# Reading side-chain changes in a minibinder for a CENP-V/GFA protein

The target is a bacterial CENP-V/GFA domain-containing protein.

Target sequence: MSAEVEGEPIRVSVCHCLACQRRTGSVFGAQARFSRESVKIKGHGKDFVRIGDEGTKSTFTFCPECGATVYYAMAGHEDVIAIPVGAFADPAFPGPTSSVYEERMHGWVAMPRDIEHMR

Starting binder sequence: GFLEKLKKINFKALLKLSDDKMYDALFKISKKFSPKNIAIIFIEMAKLASPETRKKVKQMFFDIVQKVFPDGFEAHYAIDEILIWLKANG

Backbone model:
């Protein structure tokens, strides 16, 4: 299973909140957002529905062959989907334009200076 | 429901408040709603705001969301939704 995209992402963001750390098993979440029409999904994925603290459903579609999340969307906002930057496996992929919840950032992590920072 | 509560918000009155009063009002509103619905509230308010006021309201919403939802999986999604809307419309 894979996702192919046409054009540039609407946004690339980093989120340091604890939920993003937990869901990725890493020190932050990094995601690119696209309009649904810009994304072509190839192959079959498996869905996992996460219910957040406020009851909002988010559906993560992952590759059953490798376990990687390929894309996800939140209920009520399905016209825009998020793709984890790592799913592209491309070190030339565009960097983030925002970094949020930086109060939760690990002390050894640094973000680019010339982006929007939110504490 | 949410649509009924959304219709009760007087966005024009909120936009006339001083910064401190606007922040306090938005903080009280944000505590009552999910992050998803907060993004919708911002967008409706932003449609009525000048571009300069829109920037101020954006900063208020971002500060509020991070204080109200400290463990904010869906909150980070709402922040992204707000920024995406602003890029397309602001």
């Amino acid at each position: 299973m894979s996702a192919e995209v046409e054009g540039e992402p609407i946004r690339v963001s980093v989120c340091h909140c604890l939920a993003c750390q937990r869901r990725t098993g890493s020190v932050f979440g990094a995601q690119a957002r696209f309009s649904r029409e810009s994304v072509k999904i190839k192959g079959h994925g498996k869905d996992f529905v996460r219910i957040g603290d406020e009851g909002t459903k988010s559906t993560f579609t992952f590759c059953p062959e490798c376990g990687a999340t390929v894309y996800y969307a939140m209920a009520g906002h399905e016209d825009v989907i998020a793709i984890p930057v790592g799913a592209f496996a491309d070190p030339a992929f565009p960097g983030p334009t925002s970094s949020v919840y930086e109060e939760r950032m690990h002390g050894w992590v640094a973000m680019p200076r010339d982006i929007e920072h939110m504490r | 429901g949410f649509l009924e509560k959304l219709k009760k918000i007087n966005f024009k009155a909120l936009l006339k408040l001083s910064d401190d009063k606007m922040y306090d009002a938005l903080f009280k509103i944000s505590k009552k709603f999910s992050p998803k619905n907060i993004a919708i509230i911002f967008i409706e308010m932003a449609k009525l705001a000048s571009p300069e006021t829109r920037k101020k309201v954006k900063q208020m919403f971002f500060d509020i969301v991070q204080k109200v939802f400290p463990d904010g999986f869906e909150a980070h999604y709402a922040i992204d939704e707000i920024l995406i809307w602003l890029k397309a419309n602001g």

All structures and binding effects described here are computed predictions rather than measurements.

## The binder's loop and its flanking helices

What happens when the starting binder's loop residue Phe69 changes to His?

Result: The modelled interaction gets much stronger, and this mutant becomes the baseline. His69 keeps the backbone hydrogen bond to target Tyr101 but drops the packing against target Glu54. A polar ring may suit this acidic neighborhood better.

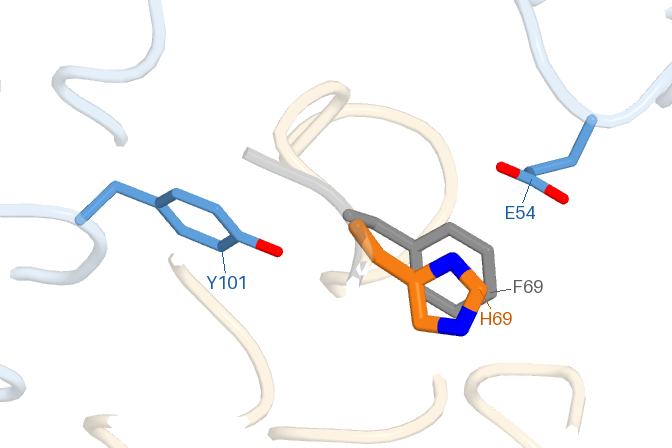
Phe69 to His, with the old side chain gray, the new one orange, and target Glu54 and Tyr101 blue. Throughout, dashed lines are the polar contacts of just the one model drawn; the text goes by what most predictions agree on, which may be fewer bonds.

How does the binder respond to Phe73 to Tyr, in helix 6?

Result: The change is predicted to be damaging. The new hydroxyl allows a hydrogen bond to target Arg23, but the ring trades target Ser58, Tyr72 and Met74 for Ala19 and Arg50, perhaps a poor exchange in this background.

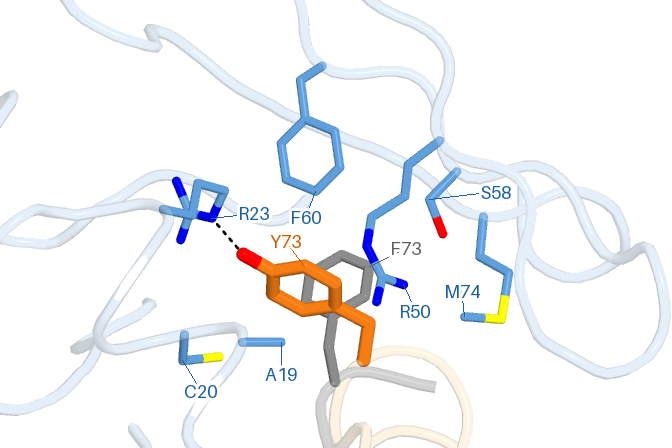
Phe73 to Tyr, with target Ala19, Arg23, Arg50 and Met74.

What if Phe73 to Tyr comes with binder changes Pro35 to Ser in helix 4 and Asp63 to Glu in helix 5?

Result: This mutant is superior by the score, and all three changes enter the baseline. Ser35 hydrogen-bonds to target Glu54, where proline had no steady contact. Glu63 escapes the aspartate's like-charge pairing with target Glu103, and Tyr73 rests against target Ala19, Arg23, Arg50 and Gly52. Since tyrosine alone fares worse, its companions probably matter, though neither is isolated.

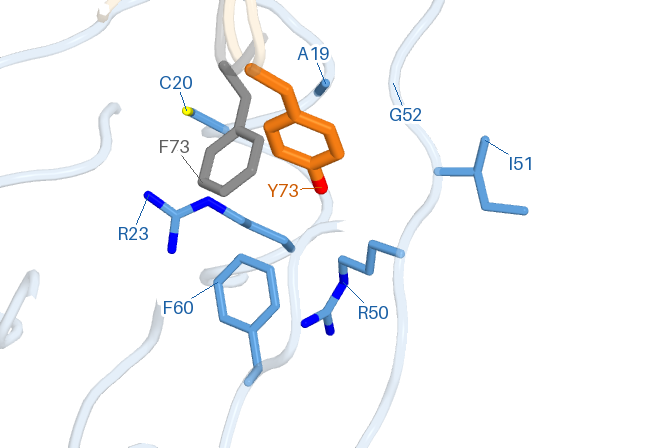
Phe73 to Tyr, with target Ala19, Arg23, Arg50 and Gly52.

Back in the binder's loop, what does His69 to Asn do?

Result: The modelled interaction gets much weaker. Asparagine retains histidine's contacts with target Glu54 and Tyr101 and even adds a hydrogen bond to Glu54, so the local contacts do not explain the loss.

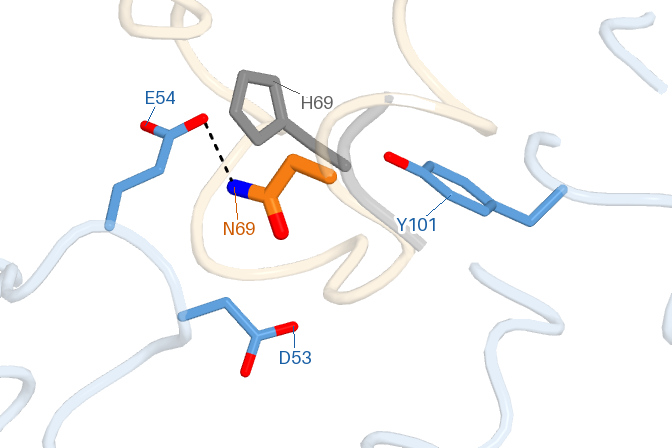
His69 to Asn, with target Asp53, Glu54 and Tyr101.

How does Gly72 to Met fare in binder helix 6?

Result: It is predicted to be highly damaging. Glycine grazes target Cys15, Cys17 and Tyr101, whereas methionine grazes only Tyr101. A long side chain may prevent the close approach that glycine permits.

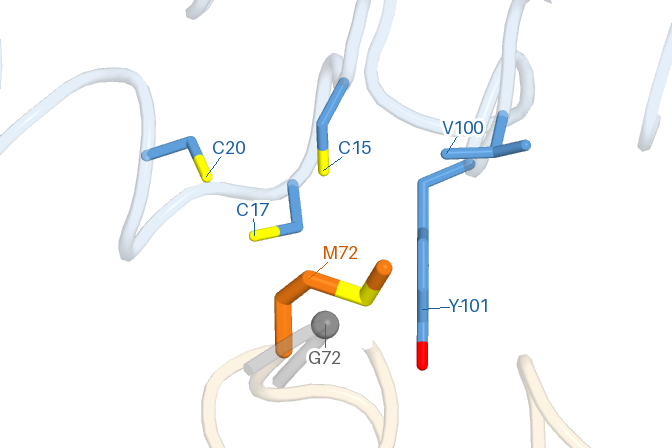
Gly72 to Met, with target Cys15, Cys17 and Tyr101.

## Around target Arg33 and Met118

What follows from changing binder Phe62 to His, His76 to Phe and Tyr77 to Leu together?

Result: The mutant is inferior by the score. In helix 5, His62 keeps target Met118 and adds contacts with Tyr101 and Arg119. In helix 6, Phe76 cannot make histidine's hydrogen bonds to target Ser13 and Arg33, and Leu77 no longer reaches Arg33. These losses may outweigh the gains.

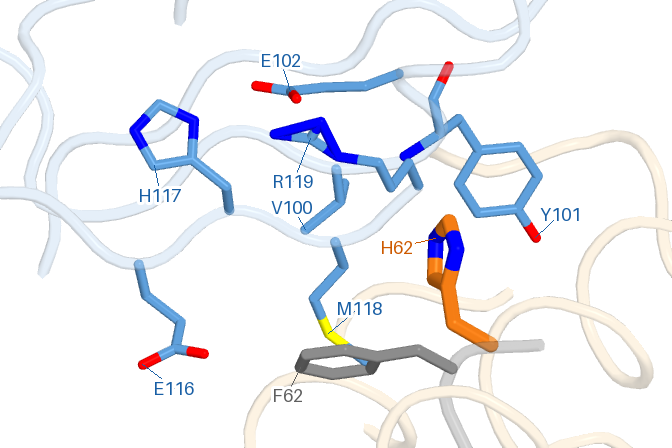
Phe62 to His, with target Tyr101, Met118 and Arg119.

What about a lone change in the binder, Tyr77 to Ile?

Result: The modelled interaction gets weaker. Like leucine, isoleucine stays against target Met74 and His77 but loses Arg33. Tyrosine's longer, flat side chain may be the better partner for that arginine.

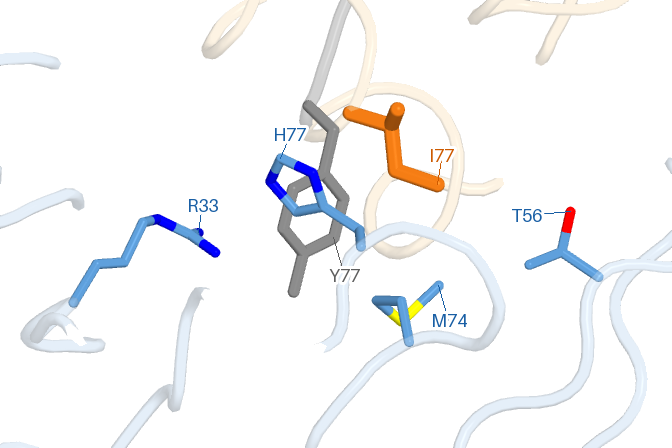
Tyr77 to Ile, with target Arg33, Met74 and His77.

How do binder changes Ser35 to Gly, Phe62 to Tyr and Ile84 to Val combine?

Result: Together they are predicted to be very damaging. Gly35 holds target Glu54 through its backbone only, and Val84 in helix 6 loses a light touch on target Arg11. Tyr62 keeps target Met118 and adds a hydrogen bond to Glu116. No single change can be blamed.

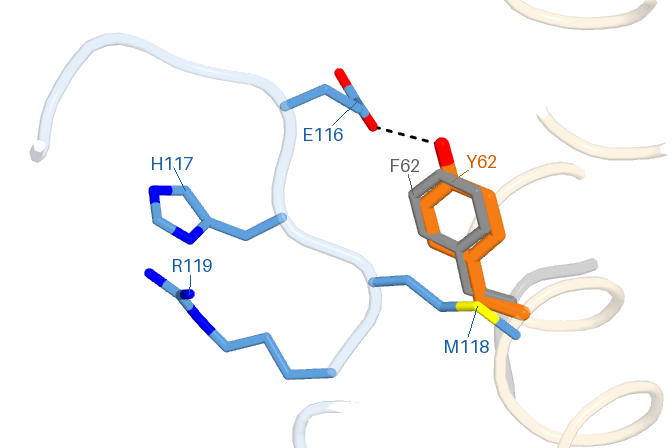
Phe62 to Tyr, with target Glu116 and Met118.

## Near target Asp53 and Tyr101

What is the effect of Gln66 to Lys in binder helix 5?

Result: By the score, this mutant is inferior. Lysine stays against target Tyr101 and forms a salt bridge with Glu103, but leaves Met118. The charge pair may not repay the lost packing.

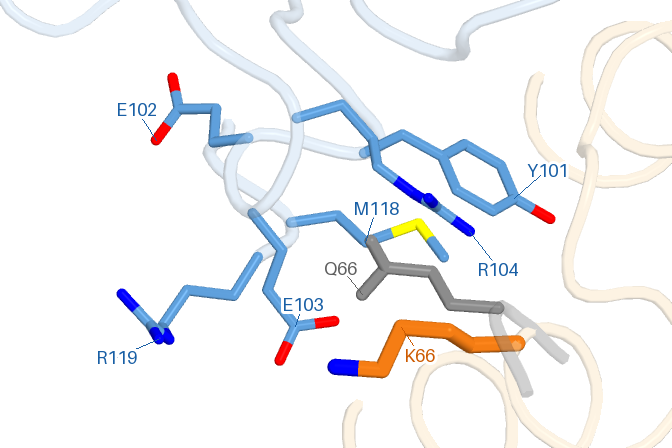
Gln66 to Lys, with target Tyr101, Glu103 and Met118.

What if the binder takes Phe62 to Lys along with loop changes Pro70 to Arg and Asp71 to His?

Result: The mutant is far inferior by the score. In the baseline, Phe62 rests on target Met118, while Pro70 and Asp71 lie by target Asp53 and Tyr101. The mutant cannot be placed reliably on the target, so its contacts are unknown.

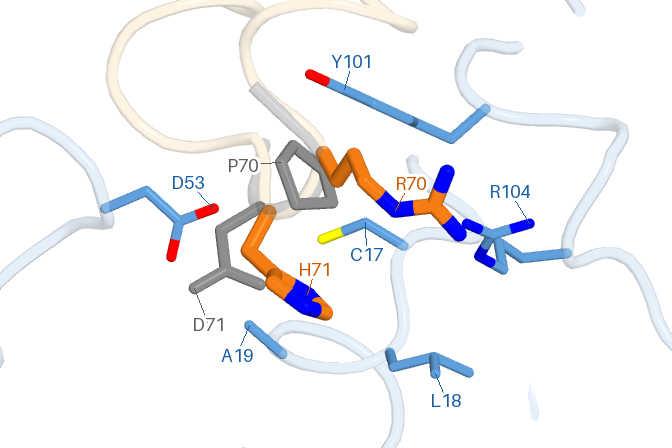
Asp71 to His and Pro70 to Arg, with target Ala19, Asp53, Tyr101 and Arg104.

How does binder Pro70 to Ile behave alone?

Result: The modelled interaction becomes much weaker. Proline only brushes target Cys17, Asp53, Tyr101 and Arg104, while isoleucine gains a backbone hydrogen bond to Asp53. Contacts explain little here, but proline's rigid ring may help shape the loop.

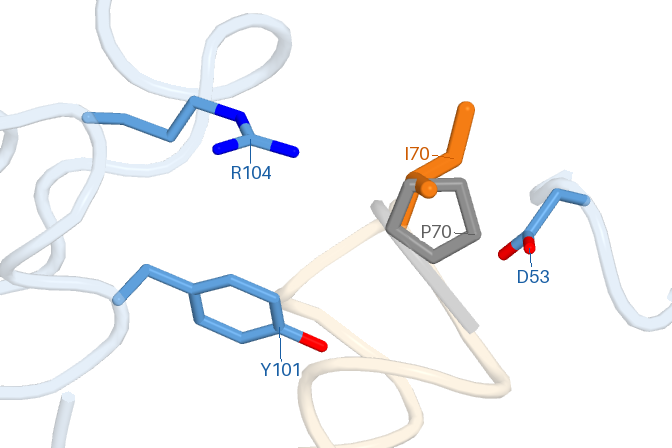
Pro70 to Ile, with target Asp53, Tyr101 and Arg104.

## Along the binder's helices

Near the end of binder helix 6, what comes of Leu86 to Phe?

Result: The change is predicted to be advantageous and joins the baseline. Neither residue contacts the target steadily, so the effect is presumably indirect. Elsewhere, binder Gln66 gains hydrogen bonds to the backbone of target Glu102 and Glu103, and binder Lys67 gains a salt bridge to Glu103, while binder Asp71 loses some contacts.

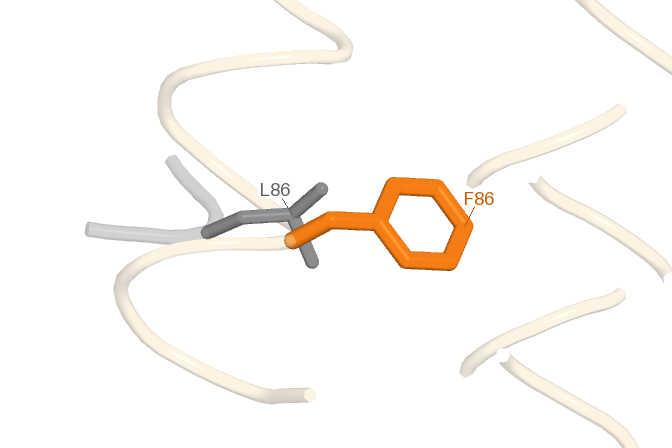
Leu86 to Phe, with no target residue near enough to draw.

What do binder changes Lys67 to Arg, Ala75 to Leu and His76 to Arg do together?

Result: They are predicted to be strongly damaging. Arg67 loses lysine's salt bridge to target Glu103. Leu75 lies against target Tyr101 and Met118, where alanine made only glancing contacts. Arg76 gives up the hydrogen bond to target Arg33 and brings positive charge near both Arg23 and Arg33. Repulsion is plausible, though not tested separately.

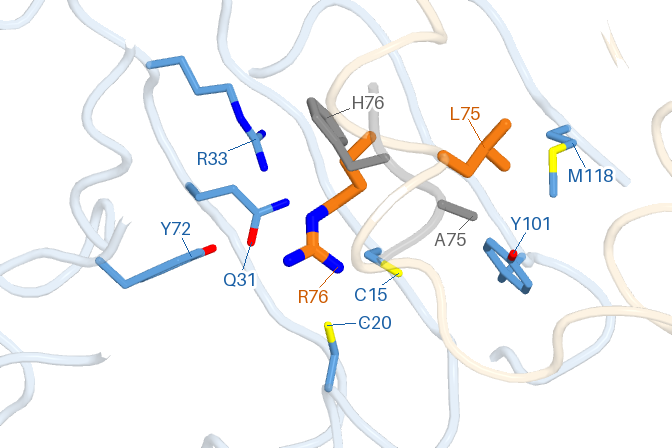
His76 to Arg and Ala75 to Leu, with target Gln31, Arg33, Tyr101 and Met118.

In binder helix 5, how does Phe62 to Trp compare?

Result: The change is predicted to be tolerated, with about the same outcome, and the baseline keeps phenylalanine. Both rings sit on target Met118, so the extra bulk seems to add little.

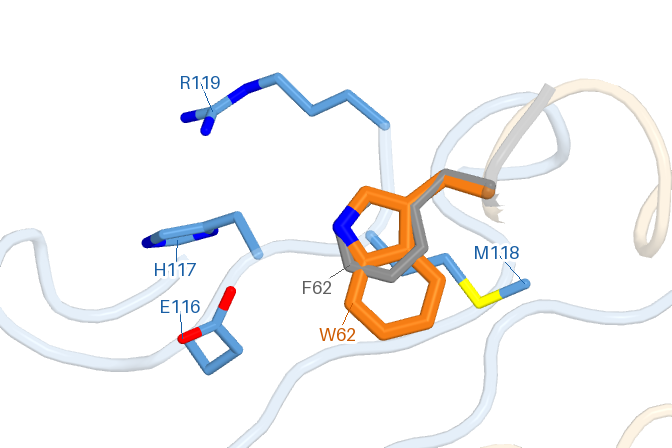
Phe62 to Trp, with target Glu116, Met118 and Arg119.

What happens in binder helix 4 with Ser35 to Glu?

Result: The modelled interaction gets far weaker. Serine's hydrogen bonds to target Glu54 disappear, leaving two nearby carboxylates that probably repel each other.

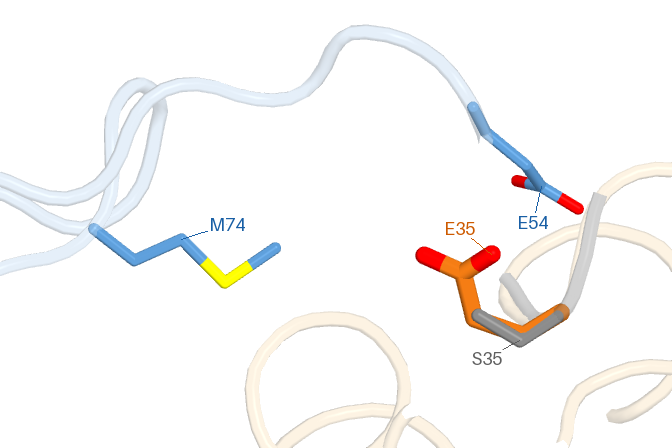
Ser35 to Glu, with target Glu54 and Met74.

What if binder Phe62 to Trp is joined by Tyr73 to Trp and Glu74 to His?

Result: By the score, the combination is greatly inferior. Trp62 still meets target Met118, but Trp73 loses target Ala19, Arg23 and Tyr72 while gaining Ser58. Glu74 hydrogen-bonds along the target backbone from Asp53 to Thr56, whereas His74 bonds only to Gly52 and Thr56. Since Trp62 alone is tolerated, suspicion falls on the other two changes.

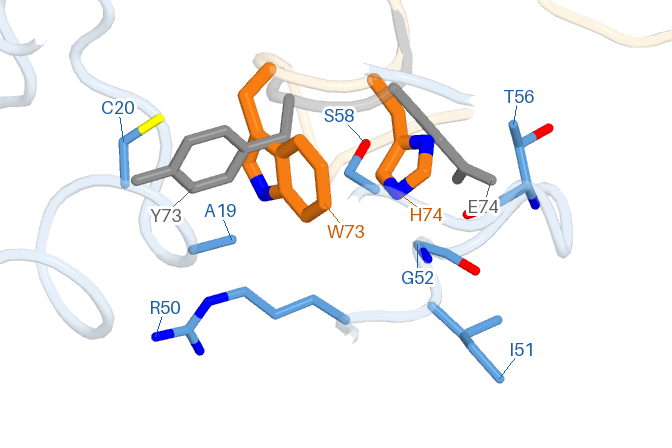
Tyr73 to Trp and Glu74 to His, with target Cys20, Arg50, Gly52 and Thr56.

How does the binder fare with Gln66 to Ala in helix 5?

Result: The change is predicted to be damaging. Alanine still touches target Tyr101 but loses Met118 and the hydrogen bonds to the Glu102 and Glu103 backbone. Lysine also loses Met118, suggesting that this contact matters.

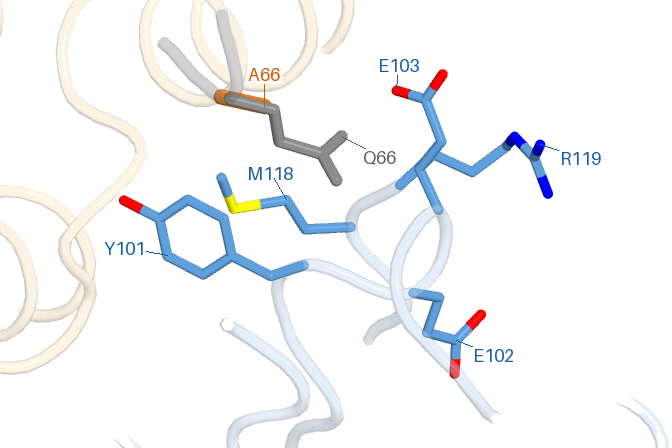
Gln66 to Ala, with target Tyr101, Glu102, Glu103 and Met118.

## The whole interface

The best design, far superior to the start by the score, carries Pro35 to Ser, Asp63 to Glu, Phe69 to His, Phe73 to Tyr and Leu86 to Phe.

Final binder sequence: GFLEKLKKINFKALLKLSDDKMYDALFKISKKFSSKNIAIIFIEMAKLASPETRKKVKQMFFEIVQKVHPDGYEAHYAIDEILIWFKANG

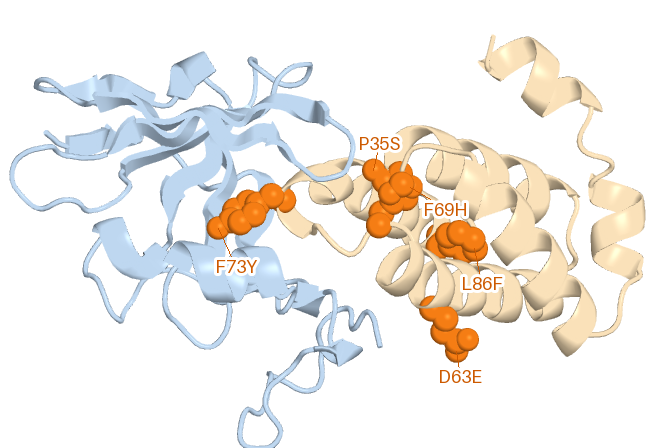
The final complex, with the target pale blue, the binder pale orange, and side chains that differ from the start as orange spheres.

The predictions favor a binder with His69, a rigid Pro70 and a tiny Gly72 beside target Tyr101. Facing the target's Asp53 to Thr56 stretch, they favor a small hydrogen-bonding Ser35, and the best design keeps Glu74 to engage the backbone.

Binder rings supply much of the modelled packing: Phe or Trp at 62 on target Met118, Tyr77 by target Arg33 and Met74, and Tyr73 by target Arg23, although Tyr73 is favored only alongside other changes. Binder Gln66 offers both reach and hydrogen bonding, His76 bonds to target Arg33, and Phe86 appears to help indirectly. Binder Lys58, Lys67, Asp71 and Asp80 pair with target Glu116, Glu103, Arg50 and Arg11, respectively.

The predictions disfavor an acid at binder position 35, Phe or Asn at 69, Ile at 70, bulk at 72, Lys or Ala at 66, aliphatic replacements at 77, and possibly positive charge at 76.